Substitutions in a minibinder against Ala-tRNA(Pro) deacylase

Target, Ala-tRNA(Pro) deacylase from Hyphomicrobiales: MPHTPDTLLAFLAQNDISGTTYEHPPVHTVAESQALRGDIPGAHTKNLFLRDGKKTYFLLTLAEDTPVNLKALRGPLGAKGSLSFASPEALMEHLGILPGSVSLLALANDTEGRVRFAIDAALMRADFVGCHPLTNARTTVLTPEALRAFFRLTGHDAVEVEIPPAGEA

Starting binder: SARAATLRYLSPERRARVERALARHPEIARRFDRLARREGAVQIDVNPRGNVVIYLLEEDGTVELTVIGPEIPKRQ

Folding the sequences together gives this model.
Amino acid sequence: MPHTPDTLLAFLAQNDISGTTYEHPPVHTVAESQALRGDIPGAHTKNLFLRDGKKTYFLLTLAEDTPVNLKALRGPLGAKGSLSFASPEALMEHLGILPGSVSLLALANDTEGRVRFAIDAALMRADFVGCHPLTNARTTVLTPEALRAFFRLTGHDAVEVEIPPAGEA
Amino acid sequence: SARAATLRYLSPERRARVERALARHPEIARRFDRLARREGAVQIDVNPRGNVVIYLLEEDGTVELTVIGPEIPKRQ
């Protein structure tokens, strides 16, 4: 069974993955979203669930505002053939989530380590990284060191990727 | 339709938000509908601020991002 938000947070705690989880209501306006952002530390992220030409699956986590070109990412990711978005069916099969819930913490559902994980190297240089624990009503804030422990715990050899500057990817 | 297939996994509320945004932005809607016909060209997510985010994969590899912000409920 895939993790729930509560079982995921318990899993982190049971395995000494230090993080601070903030509760926040679902926001319905831009004003509500802006009012919450200053109270929760951590770099904001976006997550792309990808497939290459050999049906190898990748989860790429990067800074929210970083432009992406998937052709430029084939080499750094070690992809074979073209990268494209994976289907919602593959998302459920491999990460146990639906669209709208993607976060690197979903790697806890990939118990056999079959999804290749990559993360923007800039995030691993930040003081904190904010991740949804399988719900958009919470944010779990983790240091890069806690993230590395999480990747090891879940059997993922994370690739730290230098994303090209805006407009060059 | 390709649009319906792409949106099928969204909650009814989120699906309605996307449909309203596409109705307000015909150029985005045309691009969305064209790209939705291509397998793997669209990803839909929610960002940390709670906004629906649509990622569109163009043929040159560029990932374009369309953010559909929260709508203010008029009845509350």

All structures and binding changes here were computed from predicted interfaces, not measured.

1. With L57W, the modelled interface deteriorated sharply. Leu57, on the binder's second strand, had rested against the target's Leu70, Ser84 and Phe85. The mutant could not be placed reliably, perhaps because the indole was too bulky for this site.

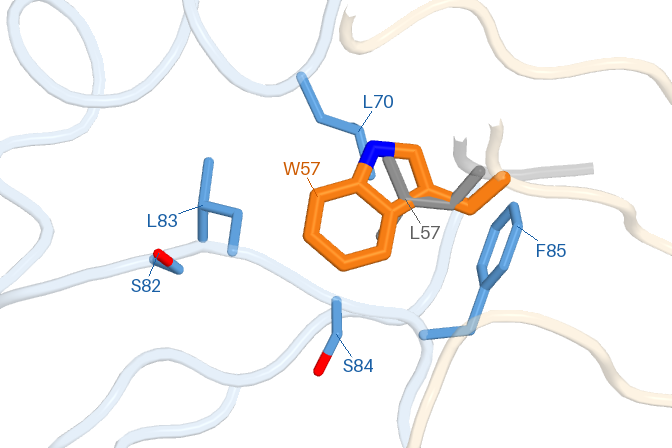
L57W near target Leu70, Ser84 and Phe85, with the old side chain gray, the new one orange and target residues blue. Dashes in these pictures mark polar contacts in a single prediction; the text counts only contacts that most of the models share.

2. P48W had a large positive predicted effect and became the template. The binder's loop proline had only grazed the target, whereas tryptophan packed against target Arg37, Ile40 and His44 and made a backbone hydrogen bond to His24. Its broad ring probably covered a surface that proline could not reach. Binder Arg17 and Asp45 also gained hydrogen bonds.

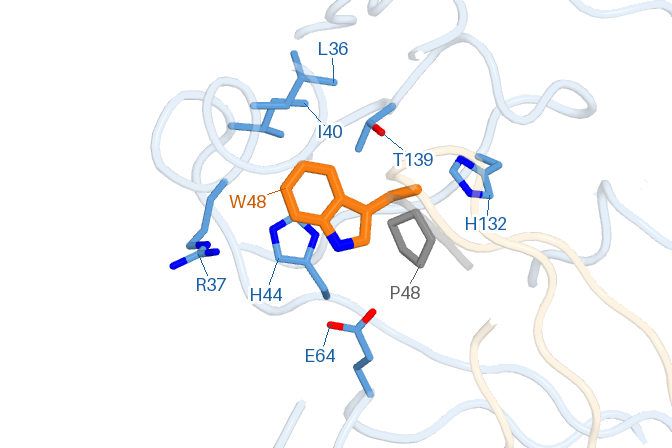
P48W among target Arg37, Ile40 and His44.

3. L57N, E71D and K74I together left the modelled interface about level. Binder Asn57 kept target Leu70 and Phe85 but lost Ser84, while the two fourth-strand substitutions made no lasting contact. Binder Val46 gained a backbone hydrogen bond to target His132, but the template was retained.

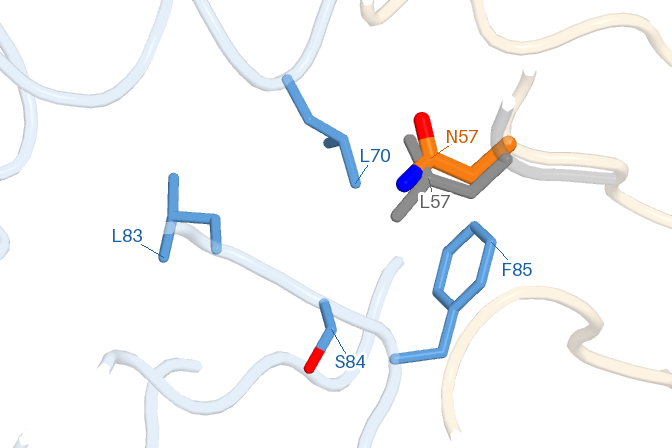
L57N beside target Leu70, Ser84 and Phe85.

4. The predicted effect of L35A was neutral, and it was not kept. This position in the binder's third helix engaged the target with neither side chain, which may explain the tolerance.

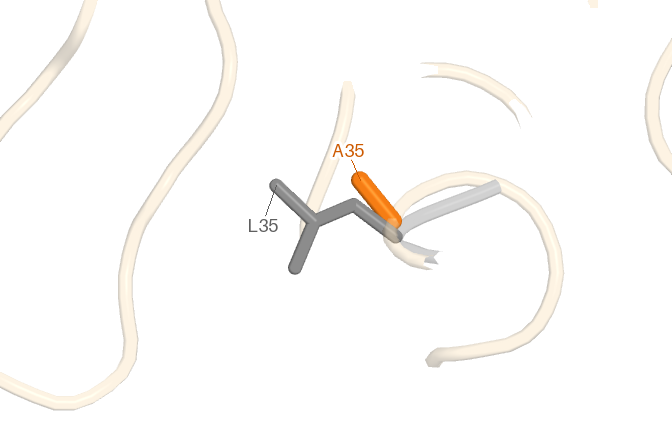
L35A, with no target residue close enough to draw.

5. Combining N47H, P70Y and E71K was strongly negative in the prediction. Binder His47 gained a hydrogen bond to target Glu64, but Tyr70 touched only His28 of the target's His28–Thr29–Val30 stretch, where proline had fitted against all three. Binder Lys71 made no steady contact, and Asp45 lost hydrogen bonds to the target backbone at Gly100 and Ser101. These losses may have outweighed the new bond.

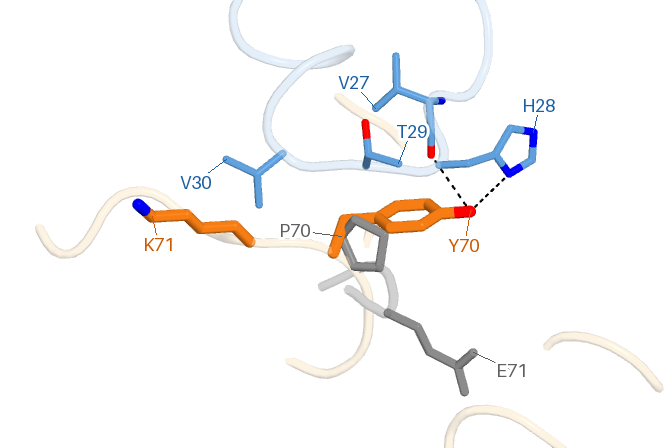
P70Y and E71K near target His28, Thr29 and Val30.

6. Y9R made the modelled interface deteriorate greatly. The binder's loop tyrosine had lain against target Pro88, Leu98 and Pro99, and arginine held none of them. This nonpolar patch probably suited an aromatic ring better than a flexible, charged chain.

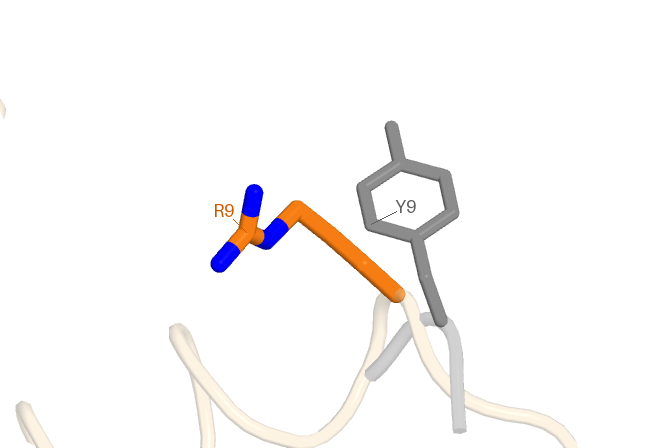
Y9R, with the old binder laid onto the new pose and no target residue close enough to draw.

7. The mutant carrying G40T, N47Y and W48Y had a large negative predicted effect. Binder Thr40 preserved the backbone hydrogen bond to target Phe85, and Tyr47 met His132, but Tyr48 lay against His24 instead of Arg37, Ile40 and His44. Binder Glu39 also lost its salt bridge to target Arg51 and approached the like-charged Glu89. Losing the indole was a plausible cause, though it was not isolated.

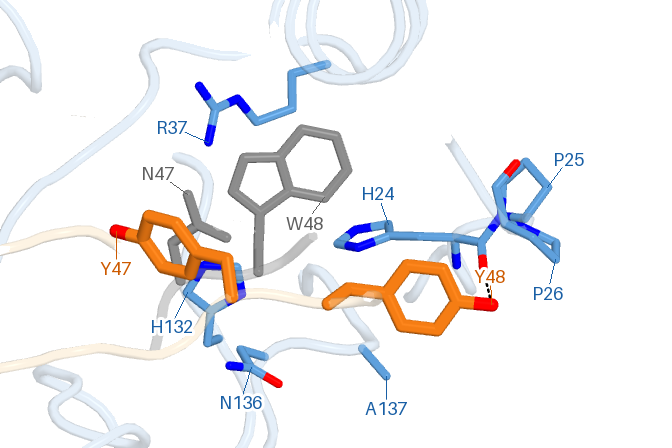
W48Y and N47Y near target His24, Arg37 and His132, with the old binder laid onto the new pose.

8. After A5E, the modelled interface was essentially unchanged, so the template stayed. Neither residue at this site in the binder's first helix held onto the target, leaving the added charge without a partner there.

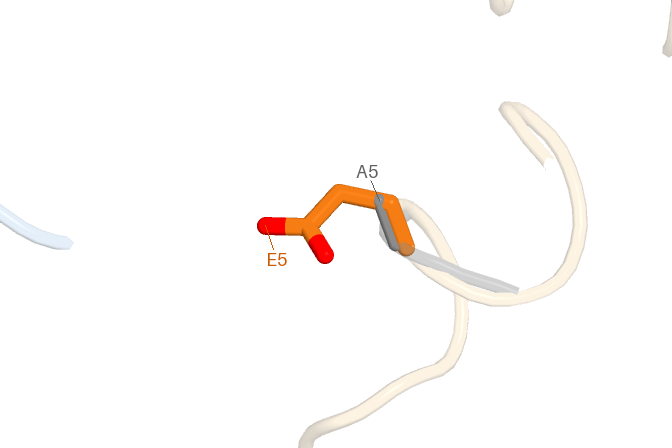
A5E, with no target residue near enough to show.

9. For Q43L, D60E and E71R, the predicted effect was heavily negative. No dependable bound arrangement emerged. Gln43, on the binder's first strand, had touched target Phe85 and hydrogen-bonded to the backbone of Asn47 and Phe49. Leucine's side chain cannot form such bonds, making it a likely culprit, although the other two substitutions may have contributed.

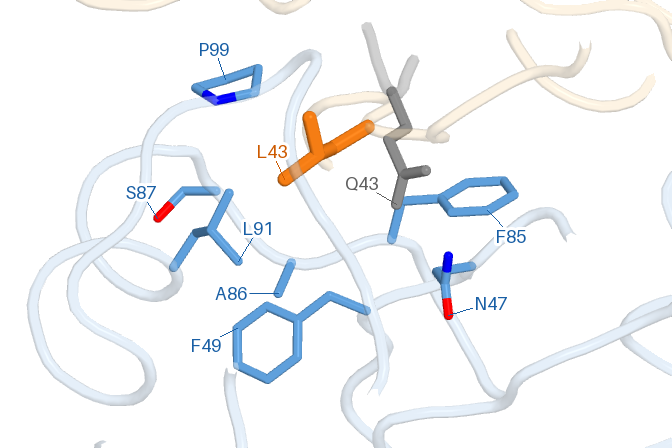
Q43L beside target Asn47, Phe49 and Phe85.

10. The modelled interface deteriorated substantially with Y9W, I44F and L57Y. Local contacts did not explain this: binder Trp9 kept its patch and added target Glu89, Phe44 remained marginal, and Tyr57 kept its neighbours while bonding to the target's Leu83 backbone. Elsewhere, binder Arg17 and Asp45 lost hydrogen bonds, so the larger rings may have shifted the fit.

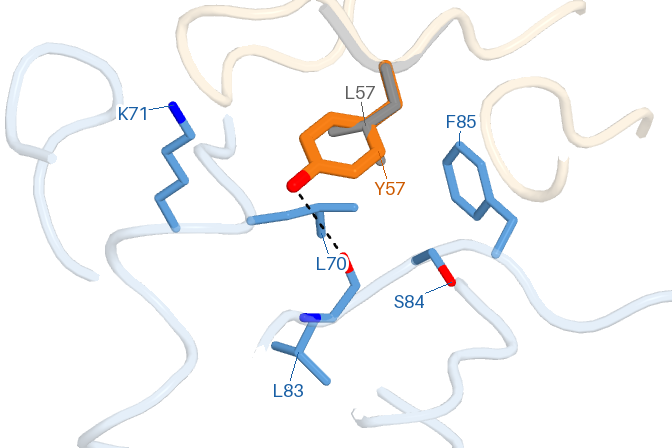
L57Y near target Leu70, Leu83, Ser84 and Phe85.

11. L57N, P73V and K74I improved the modelled interface, and this mutant became the template. Binder Asn57 touched target Leu70 and Phe85, while Val73 and Ile74 had no steady partners. Binder Thr62 engaged target Val68 and the Leu70 backbone as Asp60 and Gly61 lost their backbone bonds, and Val46 bonded to target His132. Mutant 3 had shared L57N and K74I without benefit, suggesting that adding P73V or retaining Glu71 mattered, perhaps indirectly.

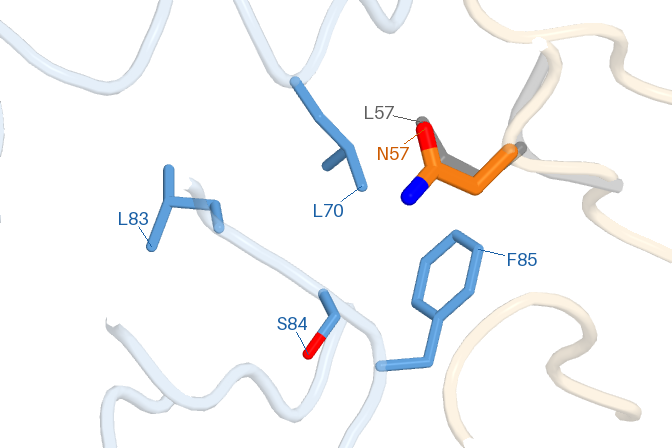
L57N alongside target Leu70 and Phe85.

12. R17A had a negligible predicted effect and was set aside. Alanine removed the hydrogen bond from the binder's second helix to the target's His28 backbone, so that bond appeared dispensable.

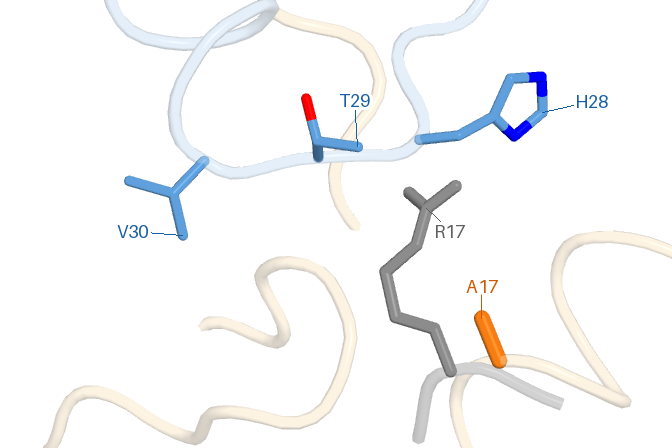
R17A near target His28, Thr29 and Val30.

13. With T62V, the modelled interface held steady, as did the template. On the binder's third strand, valine gave up threonine's hydrogen bond to the target's Leu70 backbone, but packed against Val68, Leu70 and Phe85 and paired with the Val68 backbone. Added nonpolar contact may have offset the lost polar one.

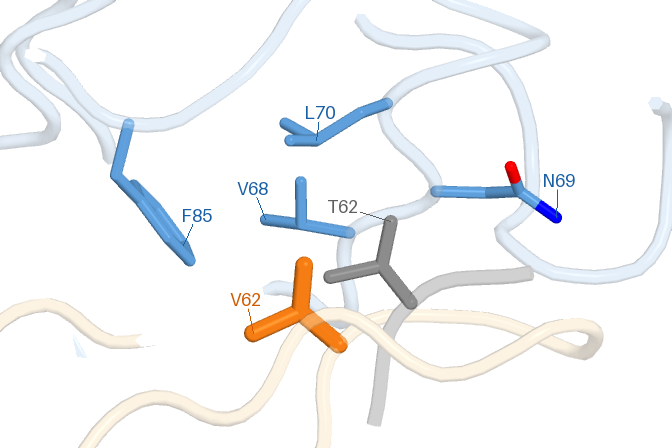
T62V among target Val68, Leu70 and Phe85.

14. The predicted effect of R14Y, E59N and E64G was negative. Binder Tyr14 traded a hydrogen bond to target Asn136 for contact with Pro26, and Asn59 kept the backbone bond to Lys71. Binder Gly64 lost the salt bridge to target Lys46, and nearby Thr62 lost its contacts. Removing that charge pair while placing a flexible glycine in a strand offered a possible explanation.

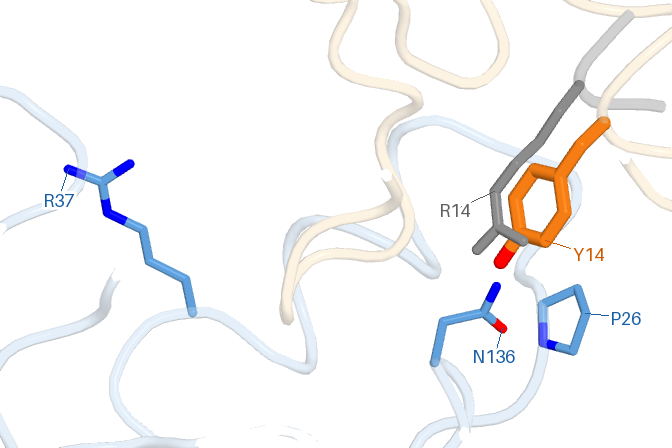
R14Y near target Pro26, Arg37 and Asn136.

15. R14Y, E39F and V46L brought no appreciable change to the modelled interface and were not kept. Binder Tyr14 only brushed target Val27, Phe39 lost the salt bridge to Arg51, and Leu46 stayed against Gly100 and Asn136 without the His132 bond. Tolerance of R14Y here pointed toward the other substitutions in mutant 14.

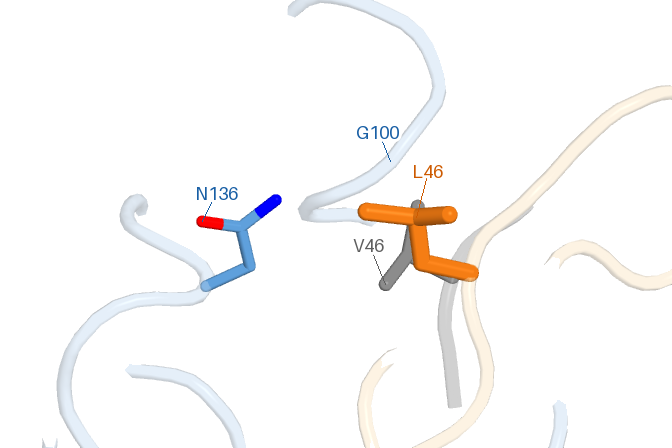
V46L beside target Gly100 and Asn136.

Mutant 11 was the best overall, carrying P48W, L57N, P73V and K74I, with a confidently modelled interface greatly improved over the start.

Final binder: SARAATLRYLSPERRARVERALARHPEIARRFDRLARREGAVQIDVNWRGNVVIYLNEEDGTVELTVIGPEIVIRQ

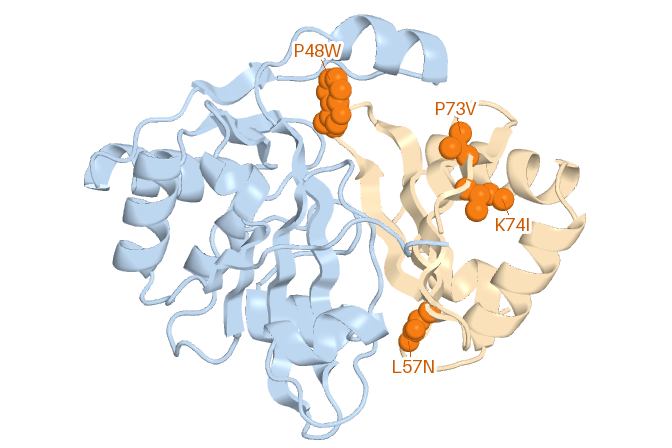
The final complex, with the target pale blue, the binder pale orange and side chains differing from the start as orange spheres.

The predictions favored two aromatic anchors on the binder: Trp48 against target Arg37 and His44, and Tyr9 against target Pro88, Leu98 and Pro99. Around target Leu70 and Phe85, they favored a modest side chain at binder position 57, leucine or asparagine, with threonine or valine at 62. Less directly, they supported keeping binder Gln43 for the target backbone at Asn47 and Phe49, Glu64 opposite target Lys46, and Pro70 against the target's His28–Val30 stretch. They argued against arginine at binder position 9 and tryptophan at 57 and, from combined substitutions only, against tyrosine at 48, 57 or 70, leucine at 43 and glycine at 64.